Target, an NTP pyrophosphohydrolase MazG-like domain-containing protein (possibly a single domain of it): MTIISNKKVDMVNEPPHYQFGKFSARMIIELVGKTYKSASVFYHVGNALKYLMRAPRKNGLEDLKKAKQSVEFAIENWEAKSMNNTLDQLVEQVQQWSIDKDLHNGNSDRQALKFYEEAGEVASALSRGKMDALKDGIGDTVVTLIILAQQHDMTLQECLQYAYDEIKGRKGRTINGTFIKESDLNG

Starting minibinder: MADPEETPEERRFLYRVIGVAAEYAATGDRRVKRRLRRLRRRYYEEFFAALGLEEEYERIFGW

Folding the sequences together gives this model.
């Protein structure tokens, strides 16, 4: 009677519900994790993977339900992160900050002073190789342009769209390092 | 909250400051930045502090 020998193999080694030939659930989850950029999203994805991999060997249907809930949490975190990180959301947050400080109603000549100063910080950061200062300068310069647009009843997005519509269909050629539009070649 | 008065004198001085700021934008030169700071201080003193508008200056420029 050899049934006892099978029980010894299961009980002595690592729990078999996490083993898949020479791979463990931990190894599989770690490899998948290398493709994710968000720790909060991957925490829930990793839990879902754990439950899916062990379900036939441990808790059955209950583990499938737990995996479903874990996926729902991952989706919630993905959507929240996307909303928090979108350019549109950042622009809206800056616009609201400007409204809260009453900057959106300000004098745009004075706002132009801020713009040139922030552009100066960009040039300074570039010449000195200071990457943190460069990041700050680029961001602050964009903030000045958002406020300037608000002062003239425009959004940054509509200004970018206006410029891109021009650029995306542009024809022309580069002459002596300067791009010259096709319309300017005949004039 | 009161906005600063926008006079021809203020606008002329402001564009002197903008001119130095534009030179700073073109060069990133620390000597130009020092001149800009001095001219900003005069602009603040003449058109904000002298008129009791220190809070307005900080609101507009202090971010």
């Amino acid at each position: 009677m050899t049934i006892i020998s099978n029980k010894k193999v299961d009980m002595v080694n690592e729990p078999p519900h996490y083993q898949f030939g020479k791979f463990s659930a931990r190894m599989i989850i770690e490899l998948v994790g290398k493709t994710y950029k968000s720790a909060s999203v991957f925490y829930h994805v990793g839990n879902a993977l754990k439950y899916l991999m062990r379900a036939p060997r441990k808790n059955g249907l209950e583990d499938l339900k737990k995996a479903k809930q874990s996926v729902e949490f991952a989706i919630e975190n993905w959507e929240a992160k996307s909303m928090n990180n979108t350019l549109d959301q950042l622009v809206e947050q800056v616009q609201q900050w400007s409204i809260d400080k009453d900057l959106h109603n300000g004098n745009s000549d004075r706002q132009a002073l801020k713009f040139y100063e922030e552009a100066g910080e960009v040039a300074s950061a570039l010449s000195r190789g200071k990457m943190d200062a460069l990041k700050d300068g680029i961001g602050d310069t964009v903030v000045t342009l958002i406020i300037l647009a608000q002062q003239h009843d425009m959004t940054l997005q509509e200004c970018l769209q206006y410029a891109y519509d021009e650029i995306k269909g542009r024809k022309g050629r580069t002459i002596n390092g300067t791009f010259i539009k096709e319309s300017d070649l005949n004039g | 909250m009161a906005d600063p008065e926008e006079t021809p004198e203020e606008r002329r001085f402001l564009y002197r400051v903008i001119g130095v700021a534009a030179e700073y934008a073109a060069t990133g030169d620390r000597r130009v930045k020092r001149r800009l700071r001095r001219l900003r201080r005069r602009y603040y003193e003449e058109f904000f502090a002298a008129l009791g508008l220190e809070e307005e200056y900080e609101r507009i420029f202090g971010w």

The site is mostly helical and includes target Asp109, Arg110, Leu113, Lys114, Tyr116, Glu117 and Glu121. The binder's first helix lies along it, its second supplies salt bridges, and its third leads to Trp63, which rests against target Trp97 and Val143. Residues numbered up to 63 below are the binder's, and higher numbers are the target's. All structures and binding outcomes here come from a prediction model, and none has been measured experimentally.

What does Phe61Tyr, in the third helix, do to the starting design?

Prediction: Binding weakens. Phe61 lies against target Arg110, Leu113 and Lys114, and the added hydroxyl may be hard to accommodate there. The mutant cannot be placed reliably, so its contacts are unknown. The starting design remains the running best.

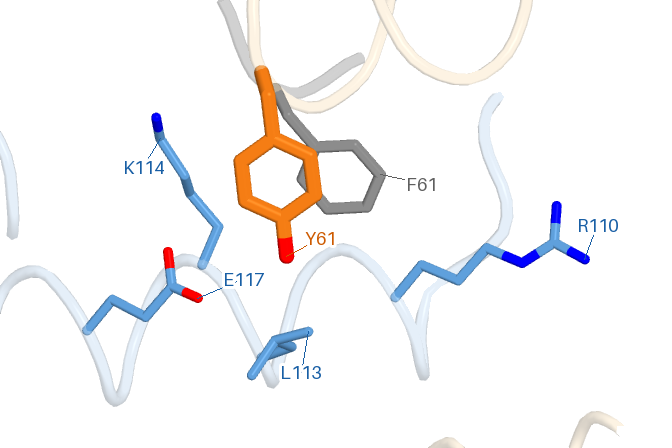
Phe61Tyr beside target Arg110, Leu113, Lys114 and Glu117, with the old side chain gray, the new one orange and target residues blue. Only one of the repeated predictions is pictured each time, with dashes for its possible hydrogen bonds; only those that persist from model to model count as bonds in the text.

How does Arg11Glu, in the first helix, compare?

Prediction: The effect on binding is positive. A salt bridge with target Asp109 gives way to two negative charges close together, which would ordinarily be unfavorable, so the contacts do not explain the gain. This mutant becomes the running best.

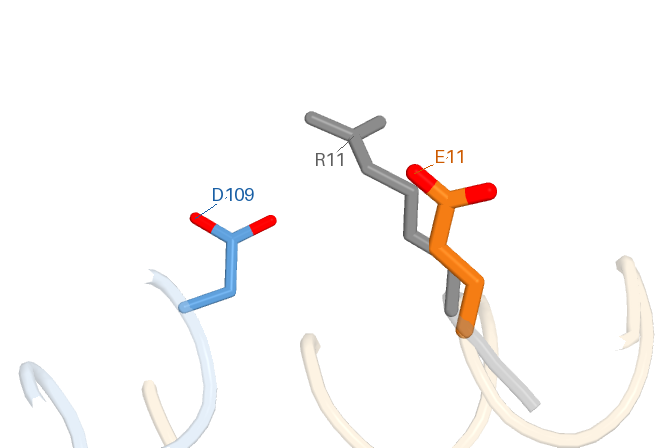
Arg11Glu beside target Asp109.

With Glu11 in place, what does Phe61Tyr do?

Prediction: It weakens binding. Phe61 here touches target Arg110 and Lys114, whereas tyrosine touches Arg110 and Leu113. The hydroxyl finds no hydrogen-bond partner on the target, which may leave the cost of burying it unpaid. Phe61 stays.

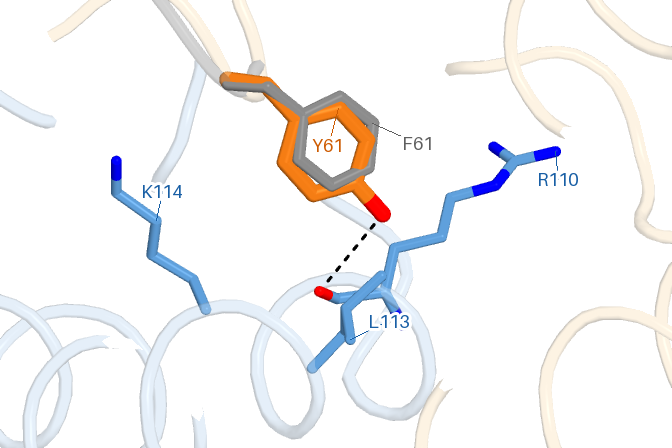
Phe61Tyr beside target Arg110, Leu113 and Lys114.

What follows from Glu6Gln/Glu11Lys, in the opening loop and first helix?

Prediction: The effect is negative. Gln6 keeps the hydrogen bond to target Asn107, and Lys11 restores a salt bridge with Asp109. The contacts do not account for the loss, though a positive residue at 11 again accompanies the poorer result. Neither substitution is kept.

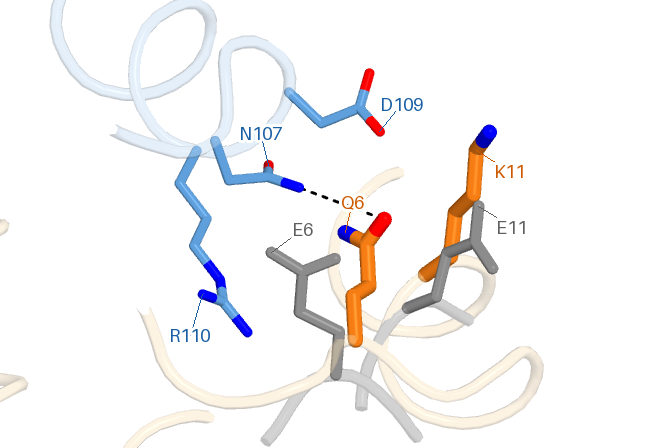
Glu6Gln/Glu11Lys beside target Asn107, Asp109 and Arg110.

How does Glu6Gln/Phe61Tyr fare?

Prediction: Weaker binding is expected. Gln6 loses the hydrogen bond to target Asn107 and only grazes the surface, while Tyr61 trades Arg110 and Lys114 for Leu113. Tyrosine alone was already unfavorable, so Gln6 need not be responsible. The running best stands.

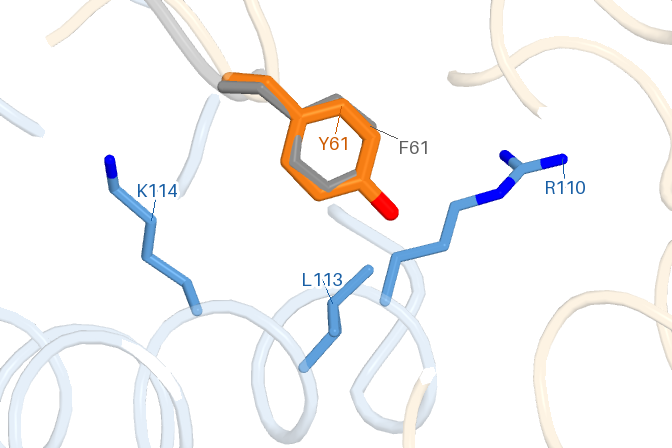
Phe61Tyr beside target Arg110, Leu113 and Lys114.

What happens with Arg40Leu, in the second helix?

Prediction: Binding weakens greatly. Arg40 rests against target Glu117 and forms a salt bridge with it, and the mutant has no dependable bound arrangement. Leucine is shorter and uncharged, which suggests that arginine's reach and charge matter here. Arg40 is retained.

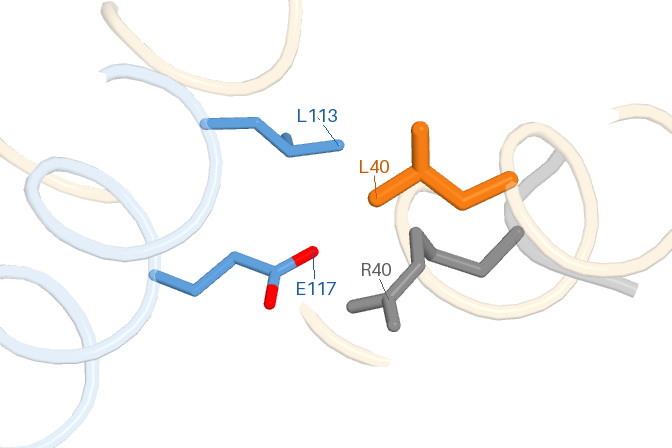
Arg40Leu, overlaid on the earlier design's pose, beside target Leu113 and Glu117.

What is the effect of Leu14Ile/Phe61Tyr, in the first and third helices?

Prediction: It is strongly negative. Leu14 fits against target Asp109, Arg110 and Leu113. Isoleucine branches closer to the backbone and may fit less well, but the model cannot settle on a complex, and Tyr61 carries its own penalty. Both are discarded.

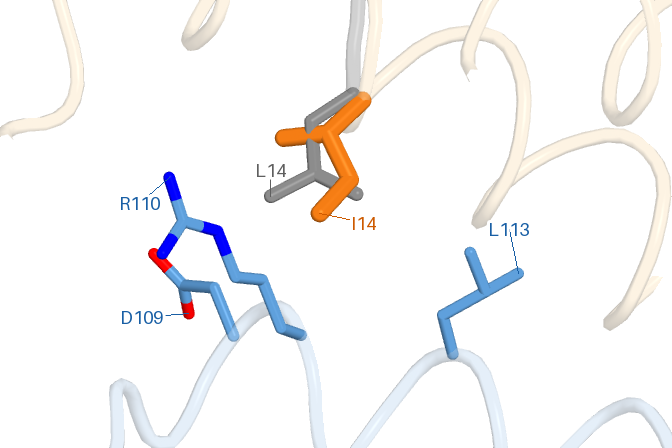
Leu14Ile, overlaid on the earlier design's pose, beside target Asp109, Arg110 and Leu113.

What does Tyr24Leu/Ala25Pro do, late in the first helix?

Prediction: The pair weakens binding sharply. Tyr24 covers target Gly120, Glu121 and Ser124 and hydrogen-bonds to Glu121, while Ala25 nestles against Tyr116 and Ala119. Leucine cannot make that bond, and proline tends to disrupt helices. Either could explain why the mutant's placement is uncertain, and neither is kept.

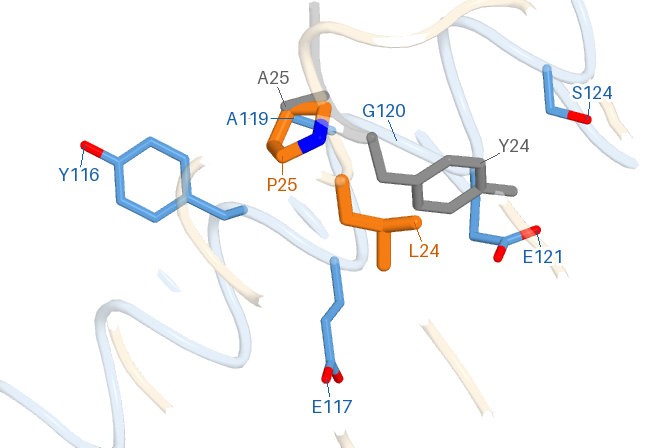
Tyr24Leu/Ala25Pro, overlaid on the earlier design's pose, beside target Tyr116, Ala119, Gly120, Glu121 and Ser124.

How does the first helix respond to Leu14Ala/Ala25Lys?

Prediction: A large loss of binding is expected. Alanine removes most of the side chain that meets target Asp109, Arg110 and Leu113, and lysine brings length and charge to the spot by Tyr116 and Ala119. Both are plausible causes, but no reliable complex emerges. The running best is unchanged.

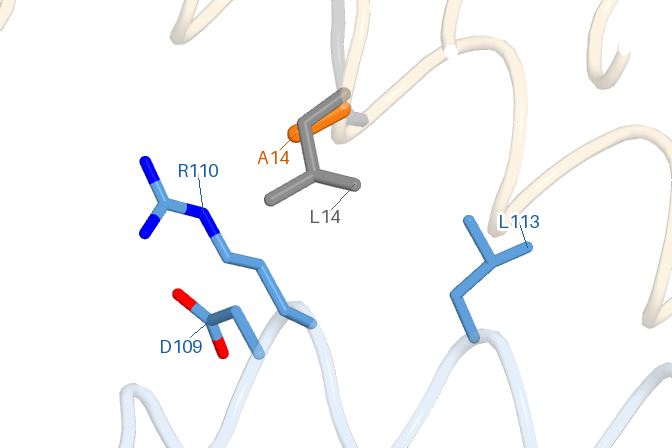
Leu14Ala, overlaid on the earlier design's pose, beside target Asp109, Arg110 and Leu113.

What comes of Glu6Gln/Ala22Gln, in the opening loop and first helix?

Prediction: Binding strengthens greatly. Gln22 keeps alanine's contact with target Tyr116, and its longer, polar side chain adds a hydrogen bond to that residue. Gln6 gives up its bond to Asn107 and merely brushes the target. Gln22 looks the likelier contributor, although it is not tested alone. Both enter the running best.

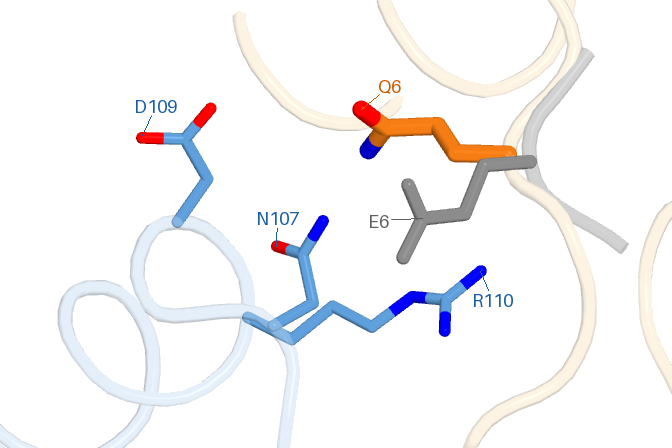
Glu6Gln beside target Asn107, Asp109 and Arg110.

How does Ala50Pro/Arg59Asn, in the second and third helices, compare?

Prediction: The effect is positive. Arg59 hydrogen-bonds to the backbone of target Asp102, whereas the shorter Asn59 lies against Lys101 and bonds to its backbone. Position 50 makes no lasting target contact in either form.

Elsewhere, Ile18 gains contact with target Asp109, Phe48 with Arg110 and Ile60 with Leu103, while Tyr24 leaves Ser124, Phe61 leaves Arg110 and Trp63 leaves Ile147. The binder seems to resettle, and either substitution could be the cause. Both are carried forward.

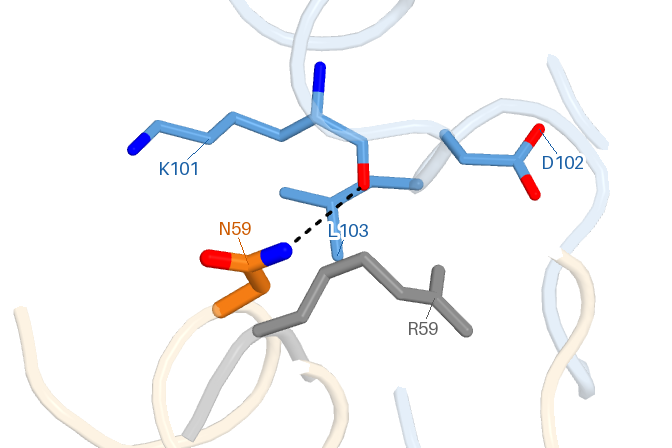
Arg59Asn beside target Lys101, Asp102 and Leu103.

What about Gly28Leu/Phe61Asp, in the loop after the first helix and in the third helix?

Prediction: Binding is much weaker. Gly28 only skims target Gly120, Ala123 and Ser124, and leucine may crowd or stiffen this turn. Phe61 now touches Leu113, with a backbone hydrogen bond to Lys114, and aspartate replaces its nonpolar ring with a charge. The mutant's position on the target is unresolved, and the running best holds.

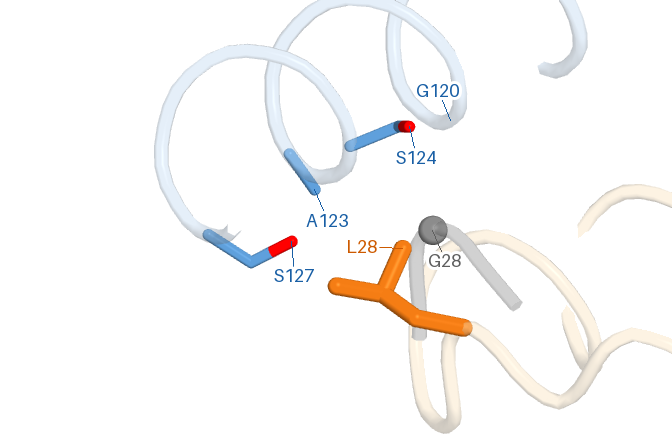
Gly28Leu beside target Gly120, Ala123, Ser124 and Ser127.

What does Glu10Tyr do, early in the first helix?

Prediction: Its effect is strongly negative. The salt bridge with target Arg110 disappears, and tyrosine makes only glancing contact with Asn107 and Arg110. Binder Glu56 pairs with Arg110 instead, but Leu14 loses touch with Arg110, Ala21 with Tyr116 and Arg40 with Leu113. The charge at 10 may help seat the whole helix, and Glu10 stays.

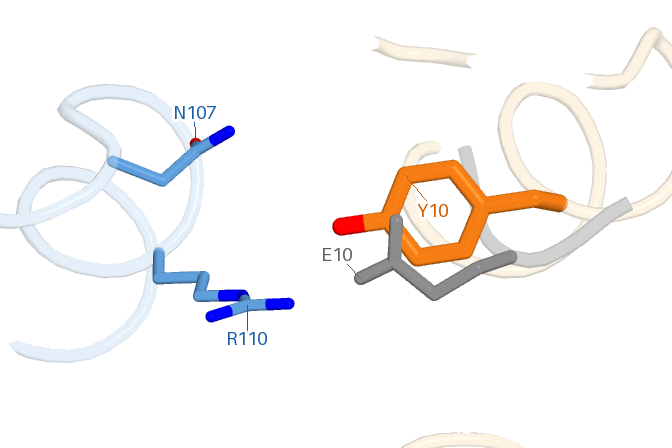
Glu10Tyr beside target Asn107 and Arg110.

How does Ala25Met/Phe61Asp fare?

Prediction: Binding weakens markedly. Met25 still meets target Tyr116 and Ala119, but Asp61 has no stable contact. Gln22 loses its hydrogen bond to Tyr116, Tyr43 loses its bond to Arg110, and Arg40 no longer rests against Glu117 and comes near the like-charged Lys114. New contacts from Tyr43 to Arg110 and Trp63 to Leu103 apparently do not compensate. Added bulk at 25 or the missing ring at 61 could drive the shift, and both substitutions are dropped.

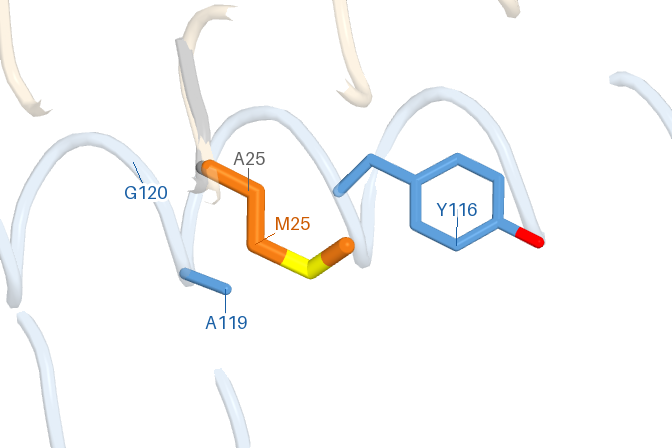
Ala25Met beside target Tyr116, Ala119 and Gly120.

What results from Glu10Lys/Lys33Tyr, in the first and second helices?

Prediction: The pair is expected to weaken binding greatly. Lys10 faces target Arg110 with a like charge, and Tyr33 scarcely reaches Glu121, so both positions lose their salt bridges. Glu56 again pairs with Arg110, and Tyr24 regains Ser124. The result fits a need for an acid at 10, though Lys33's share cannot be separated. Neither is kept.

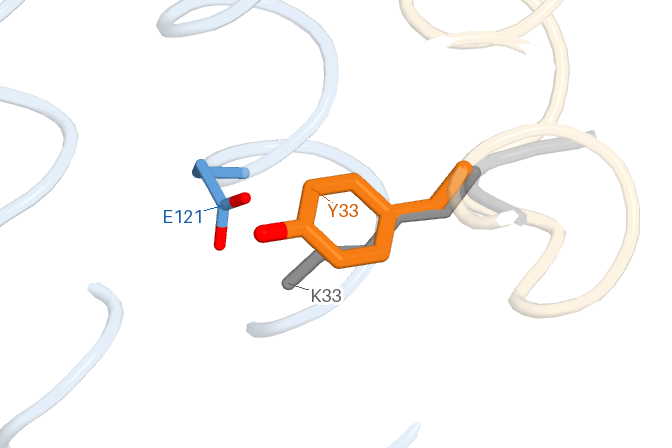
Lys33Tyr beside target Glu121.

The overall best carries Glu6Gln/Arg11Glu/Ala22Gln/Ala50Pro/Arg59Asn and is predicted to bind far more strongly than the start. Its interface is modelled with confidence, and Gln6 hydrogen-bonds to target Asn107 in it.

Final sequence: MADPEQTPEEERFLYRVIGVAQEYAATGDRRVKRRLRRLRRRYYEEFFAPLGLEEEYENIFGW

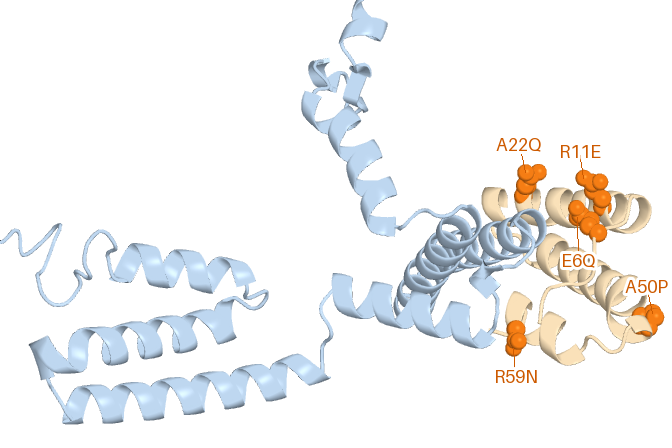
The final complex, with the target pale blue, the binder pale orange and side chains that differ from the start as orange spheres.

Against this target, the predictions favor an acid at binder position 10 for target Arg110, a long basic side chain at 40 for Glu117, and phenylalanine at 61 beside Leu113. They also prefer glutamate to arginine at 11, despite nearby Asp109.

Evidence from paired substitutions is less certain. It favors leucine at 14 against target Leu113, glutamine at 22 to bond with Tyr116, tyrosine at 24 and lysine at 33 for Glu121, small residues at 25 and 28, and asparagine at 59 near Lys101, together with Pro50. Ile18 and Trp63 provide nonpolar contact but are untested. The predictions argue against removing the charges at 10 and 40, placing a polar or charged side chain at 61, and, more tentatively, adding bulk or proline at 25.